Q: The target is a DUF4262 domain-containing protein from Actinomycetes: MCFECENRDRSGYLERLRGGVAARGWLVQGVEGAGPYPPWAYTIGLSGYGLPELVVTGLPALAAGGLLNNLAAQVLRGSPPTAGERIQLPDGPLVEVVELTEPSVHLVFAAALYGPEIRALQLVHADAQGRFPWSPDYRDGRAGQPVLGPRHAH

The starting minibinder is: MKVLIILDSGQEIELDVDEVTDDYREIAKRAVEKLRKEHPELDDQGDYLPVFIIDDNGNITLVIVELER

Predicted structure:
């Protein structure tokens, strides 16, 4: 069930999002997990600077917000990371960057504000042992971090 | 922290909450319990209610709350 899809045309909410982006440069839109569906979150606003939005899956809302806000601030001061890059976040996990294949399908409210041609980068985080979701031992076989695009070829 | 609910009519219902926990699911459930007393039209929105939690930094988290009958 995609409540974001059902609400993407609500002009009052979109105006609230535009106001928040104008005031803060970007916002984080999250979705809390439910049952088998992991939580996920993304930025709204980096597209206004010609930059890709940032995405995480499999993290609770507070952790996702912190990670996304810190990296979005760094991206605005410098350049965005590139697909395949590994980044050791300060006080955070090791991540590998994956570009989303169909960002407008996932970042519904960002696409509502900026159109379907947005770009997005997922920050795919390692588990406590440094393993990524494409490793067979990731989280000891417990999934929980959907990867929304192809891993960059090395 | 604010809780926002948008009805099918487009009406927006807001509730200011004191954050006592970082359990957003619990915050959303408590907000819905309180708002159902003041807004009986919430019972007409279906079995599931989308609840937007807006923190003091403007970050927004969607929580889907099942309405108990």
């Amino acid at each position: 069930m995609c409540f974001e899809c059902e609400n993407r045309d609500r002009s009052g909410y979109l105006e609230r999002l535009r106001g928040g982006v104008a005031a803060r440069g970007w916002l984080v839109q999250g979705v809390e997990g439910a049952g088998p569906y992991p939580p996920w979150a993304y930025t709204i606003g980096l597209s206004g600077y010609g930059l890709p939005e940032l995405v995480v899956t499999g993290l609770p809302a507070l952790a996702a917000g912190g990670l996304l806000n810190n990296l979005a601030a760094q991206v605005l001061r410098g350049s965005p990371p590139t697909a395949g890059e590994r980044i050791q976040l300060p006080d955070g996990p090791l991540v590998e960057v994956v570009e989303l294949t169909e960002p407008s399908v996932h970042l519904v409210f960002a696409a509502a504000l900026y159109g379907p041609e947005i770009r997005a980068l997922q920050l795919v985080h390692a588990d406590a042992q440094g393993r990524f979701p494409w490793s067979p031992d990731y989280r000891d076989g417990r999934a929980g971090q959907p990867v929304l695009g192809p891993r960059h070829a090395h | 922290m604010k809780v926002l609910i948008i009805l099918d009519s487009g009406q927006e219902i807001e509730l200011d909450v004191d954050e006592v926990t970082d359990d957003y699911r619990e915050i959303a459930k408590r907000a819905v319990e309180k708002l159902r007393k003041e807004h009986p039209e919430l019972d007409d929105q279906g079995d599931y209610l989308p609840v937007f939690i807006i923190d003091d930094n403007g970050n927004i988290t969607l929580v889907i709350v099942e309405l108990e009958r």

A: All structures and outcomes here are computed predictions, with no binding measured.

Q: Is binding lower or higher after the binder edits Ile6Val, Glu12Arg, Phe52Glu and Asn59His?

A: Ile6 touches target Arg10 and Tyr13, Glu12 pairs with target Arg16, Phe52 meets target Tyr13, and Asn59 hydrogen-bonds to target Val28's backbone. Predicted binding is far lower, with no reliable placement. Charge repulsion and lost aromatic packing may both contribute.

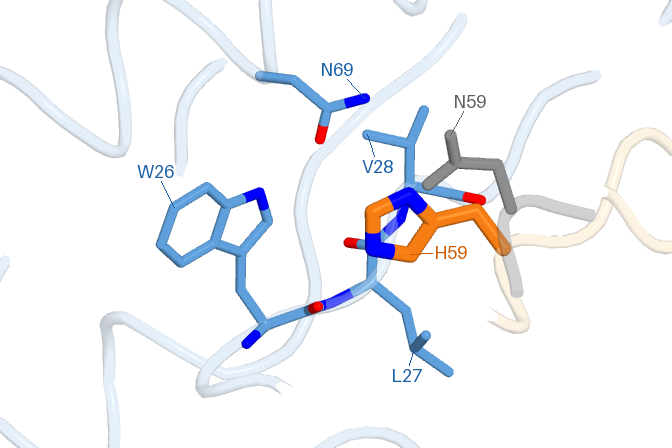
Asn59His overlaid on the earlier pose near target Val28 and Asn69, with the old side chain gray, the new orange and target residues blue. Dashes in these pictures mark polar contacts in a single prediction; the discussion ignores those that don't recur across predictions.

Q: How does Asp8Lys affect recognition?

A: Loop residue Asp8 forms a salt bridge with target Arg10. Predicted recognition is essentially unchanged. The bridge disappears, so it seems dispensable, or offset by Asn59's new hydrogen bond to target Asn69. The starting design remains the template, the running best on which edits are made.

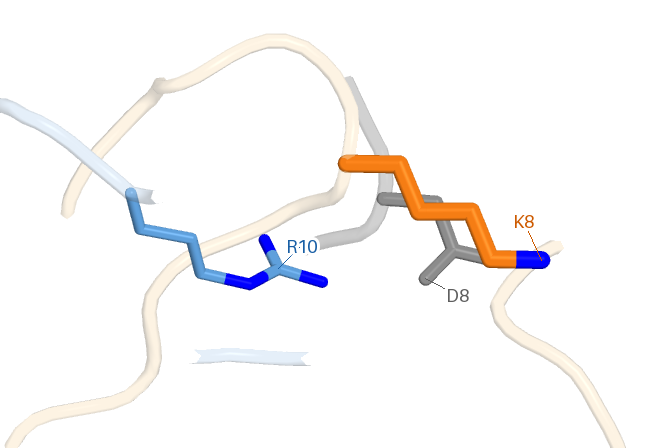
Asp8Lys beside target Arg10.

Q: What verdict would you give Thr61Ser?

A: Thr61, on the binder's fourth strand, rests against target Ala61. Unfavourable; predicted binding falls and the pose becomes uncertain. Threonine's extra methyl may support both packing and strand shape.

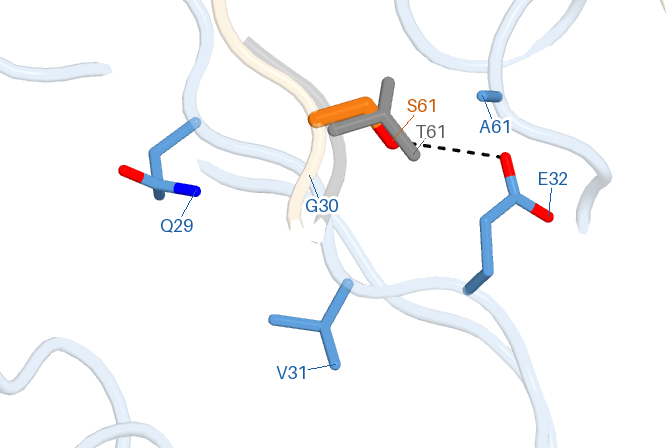
Thr61Ser near target Glu32 and Ala61.

Q: Does binding rise or fall with Glu12Gln, Asn57Thr and Ile60Arg?

A: Glu12 pairs with target Arg16, and Asn57's backbone bonds to target Arg24. Ile60 touches target Tyr13 and Gln29 while pairing backbones with Val28 and Gly30. Predicted binding falls steeply, leaving no dependable pose. Arginine may suit that nonpolar packing role poorly, though its effect isn't isolated.

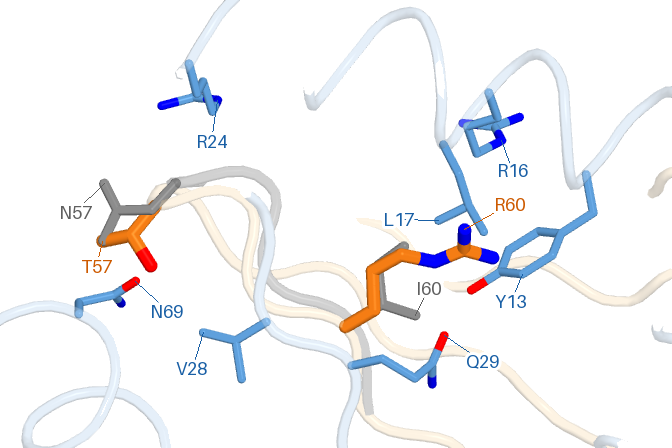
Ile60Arg and Asn57Thr overlaid on the earlier pose near target Tyr13 and Arg24.

Q: What do Leu4Asp, Asp22Val and Phe52Lys do to recognition?

A: Strand residues Leu4 and Phe52 lie against target Tyr13, with Leu4 also reaching Arg16; Asp22 grazes target Leu62. Predicted recognition suffers badly, and docking is unresolved. Charges probably spoil the hydrophobic cover around the tyrosine.

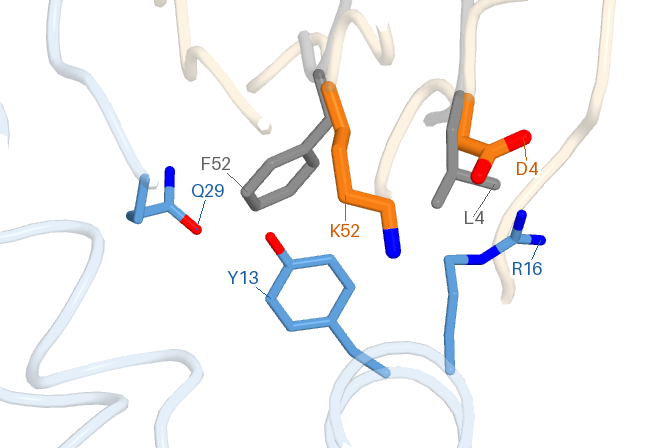
Phe52Lys and Leu4Asp overlaid on the earlier pose near target Tyr13 and Arg16.

Q: How would you judge Ile6Ala, Asp22Leu and Leu62Val?

A: Ile6 contacts target Arg10 and Tyr13, and Asp22 skims target Leu62. The binder's own Leu62 touches target Val31 and pairs backbones with Gly30 and Glu32. Very unfavourable; modelled binding drops, without a credible pose. Shorter side chains at 6 and 62 may leave gaps.

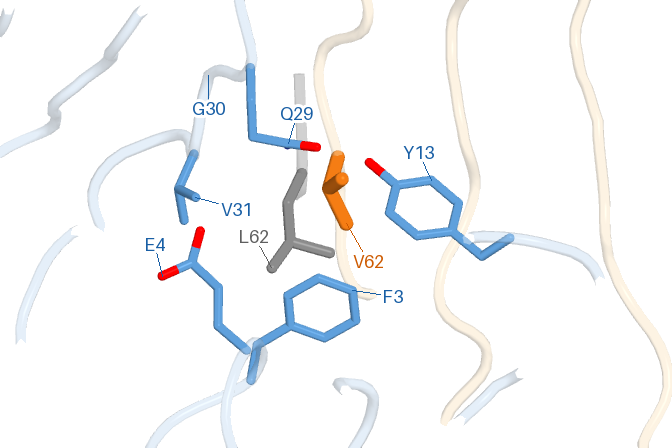
Leu62Val near target Gly30 and Val31.

Q: Is binding stronger or weaker with Asp22Pro, Phe52Trp, Asp56Val and Asn59Pro?

A: Asp22 brushes target Leu62, Phe52 meets target Tyr13, Asp56's backbone bonds to target Arg24, and Asn59 bonds to target Val28. It is predicted to be much weaker, with placement uncertain. Proline could distort the fourth strand, and tryptophan could crowd the tyrosine.

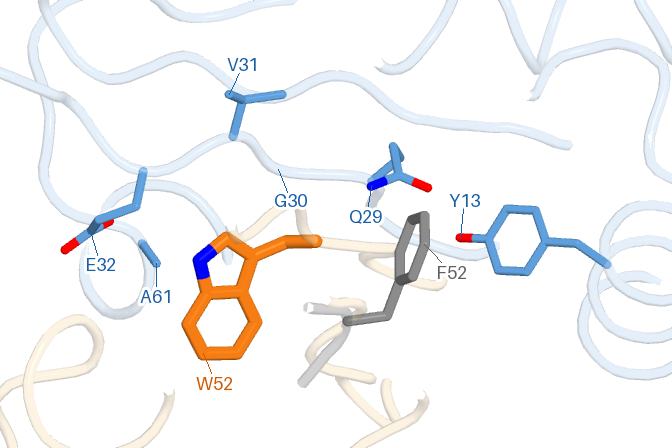
Phe52Trp overlaid on the earlier pose near target Tyr13 and Gln29.

Q: How does recognition respond to Ile6Gly, Glu12Trp, Asp56Ser and Ile64Gly?

A: On the target, Ile6 contacts Arg10 and Tyr13, Glu12 contacts Arg16, Asp56 contacts Arg24, and Ile64 contacts Phe3. Predicted recognition suffers, and no clear pose emerges. Glycines remove packing surface and may loosen the strands, while tryptophan cannot form a salt bridge.

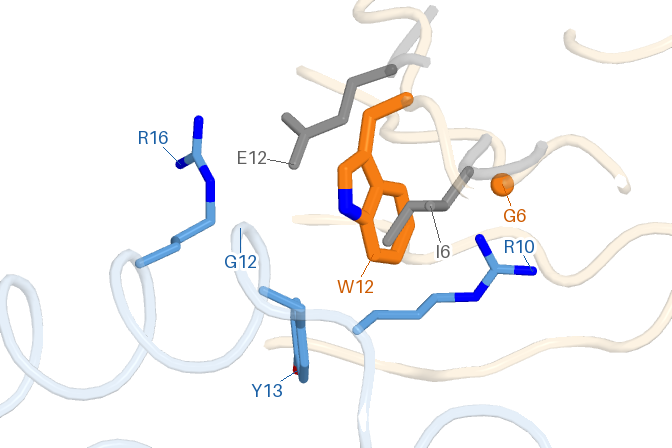
Glu12Trp and Ile6Gly near target Arg10, Tyr13 and Arg16.

Q: What is your verdict on Asp8Lys, Tyr24Phe and Gly58Asp?

A: Asp8 pairs with target Arg10, helical Tyr24 touches target Ala61, and Gly58 hardly reaches target Arg24 and Leu27. Favourable; predicted binding rises, and this becomes the template. Asp58 forms a salt bridge with Arg24, Phe24 keeps the Ala61 contact, and Lys8 loses its bridge. Phe52 gains target Phe109, and Asn59's hydrogen bond moves to target Asn69. The new charge pair is a plausible cause, but this round doesn't isolate it.

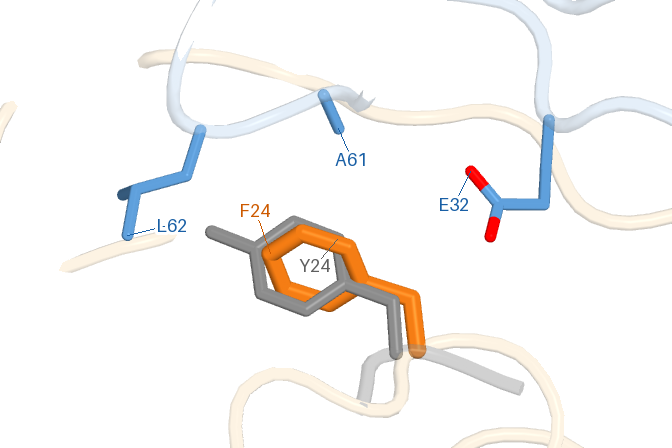
Tyr24Phe near target Ala61 and Leu62.

Q: Is binding lower or higher after Asn57Gln, Asn59Leu and Thr61Ala?

A: Asn57's backbone bonds to target Arg24, Asn59 contacts target Val28 and Asn69, and Thr61 now touches target Glu32. Predicted binding is far lower, with no trustworthy pose. Leucine cannot supply Asn59's hydrogen bond, and alanine, like serine earlier, lacks threonine's strand-favouring branch; either could matter.

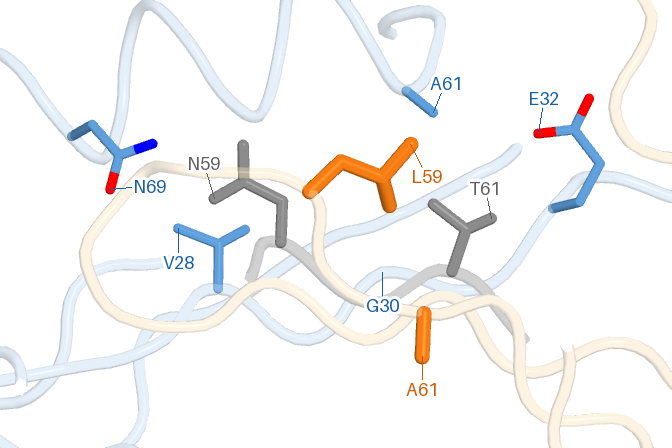
Asn59Leu and Thr61Ala overlaid on the earlier pose near target Val28, Glu32 and Asn69.

Q: How do Gln11Lys, Tyr48Leu and Asn57Asp affect recognition?

A: Gln11 has no stable target contact, Tyr48 leans on target Phe3, and Asn57 bonds to target Arg24. Predicted recognition looks about the same, so the template stays. Leu48 only grazes target Met1, and Asp57 only brushes Arg24, suggesting the old contacts contribute little.

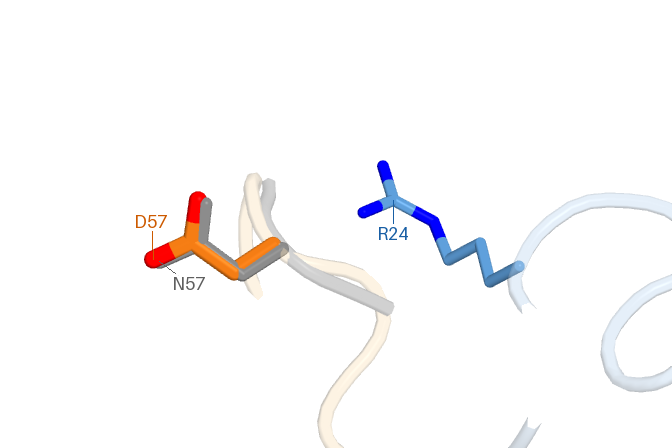
Asn57Asp beside target Arg24.

Q: How would you rate Asp22Asn?

A: Loop residue Asp22 lightly touches target Leu62. Unfavourable; computed binding goes down. Asparagine keeps that faint contact, while Thr61 loses target Glu32. The charge may help indirectly, but the local contacts don't explain the drop.

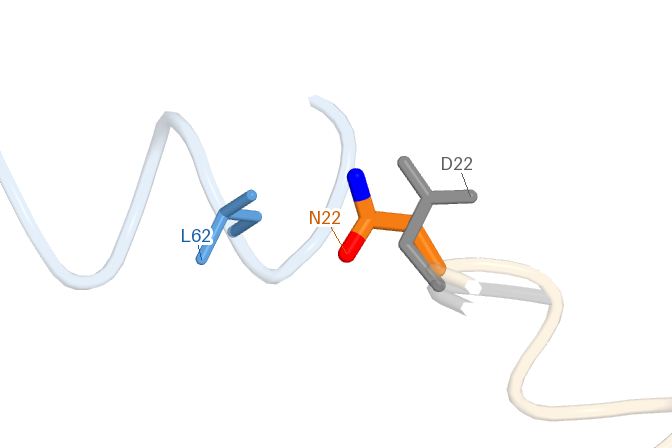
Asp22Asn beside target Leu62.

Q: Does binding rise or fall with Glu19Met?

A: Glu19 sits in a loop without lasting target contact. Predicted binding rises, and Met19 joins the template. Methionine makes no steady contact either, so the interface offers no explanation.

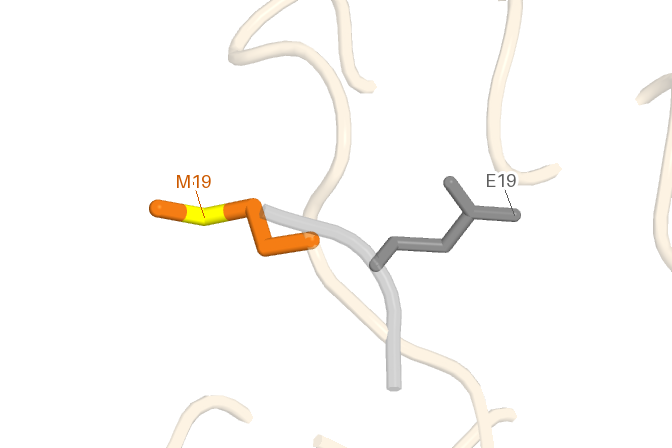
Glu19Met, with no target residue close enough to draw.

Q: What happens to recognition with Lys8Asp, Arg25Lys, Phe52Tyr and Glu66Pro?

A: Lys8 skims target Arg10, Arg25 bonds to target Gly33's backbone, Phe52 contacts target Tyr13 and Phe109, and Glu66 has no regular partner. Predicted recognition suffers greatly. Yet Asp8 pairs with target Arg8, Lys25 keeps the Gly33 bond, and Tyr52 bonds to Arg10. Position 52 does lose Phe109, and Ile6 loses a backbone bond to Arg10. Burying a hydroxyl or putting proline in a strand may outweigh the new polar contacts.

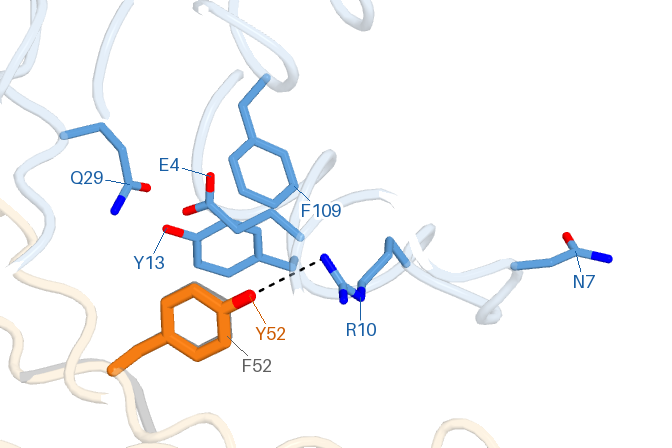
Phe52Tyr near target Arg10, Tyr13 and Phe109.

Q: What verdict do Lys8Glu, Ile54Tyr and Asn59Phe get?

A: Lys8 grazes target Arg10, Ile54 rests on target Arg16, and Asn59 contacts target Val28 and Asn69. Strongly unfavourable; predicted binding falls and placement is unclear. The rings may be too bulky, and phenylalanine cannot replace asparagine's hydrogen bond.

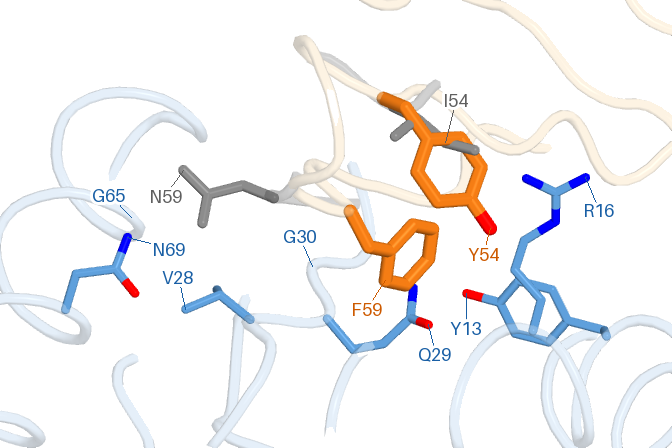
Asn59Phe and Ile54Tyr overlaid on the earlier pose near target Arg16, Val28 and Asn69.

Q: Is binding lower or higher after Leu42Ile, Tyr48Leu, Ile53Val and Asn57Asp?

A: Leu42 and Ile53 lack consistent target contacts, Tyr48 touches target Phe3, and Asn57 now only brushes target Arg24. Predicted binding is higher, making this the template. The backbones of Leu48 and Ile6 bond to target Arg8, and Asp57's to Arg24. Ile6 releases target Arg10, while Glu12 gains target Gly12 and Tyr13. Tyr48Leu and Asn57Asp were neutral alongside Gln11Lys earlier, so the edits at 42 and 53 may adjust the fold, though the template also differs.

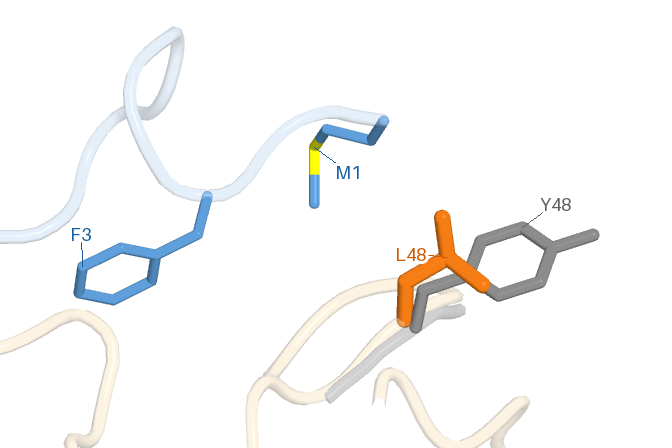
Tyr48Leu near target Met1 and Phe3.

Q: Which design is best overall?

A: This template, predicted to bind far better than the start, carries Asp8Lys, Glu19Met, Tyr24Phe, Leu42Ile, Tyr48Leu, Ile53Val, Asn57Asp and Gly58Asp: MKVLIILKSGQEIELDVDMVTDDFREIAKRAVEKLRKEHPEIDDQGDLLPVFVIDDDDNITLVIVELER

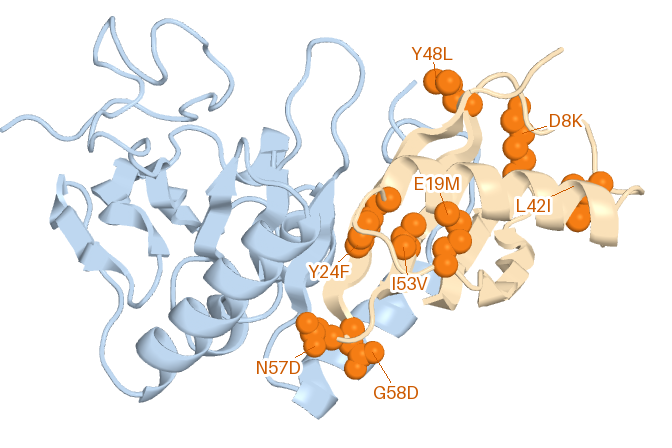
The final complex, with the target pale blue, the binder pale orange and side chains differing from the start as orange spheres.

Q: What does this target want from a binder?

A: The predictions favour a strand whose Ile60 and Leu62 pair backbones with target Val28, Gly30 and Glu32, supported by branched Thr61 and hydrogen-bonding Asn59. Hydrophobic Leu4, Ile6, Phe52 and Ile60 cover target Tyr13. Acidic side chains meet the arginines: Glu12 and Glu14 at target Arg16, and Asp58 at target Arg24. Binder positions 8, 48 and 57 tolerate some change.

Single edits argue against serine at 61 and asparagine at 22. Combined edits suggest, less certainly, avoiding charges or smaller side chains around target Tyr13, proline or glycine substitutions in the strands, and replacing Asn59.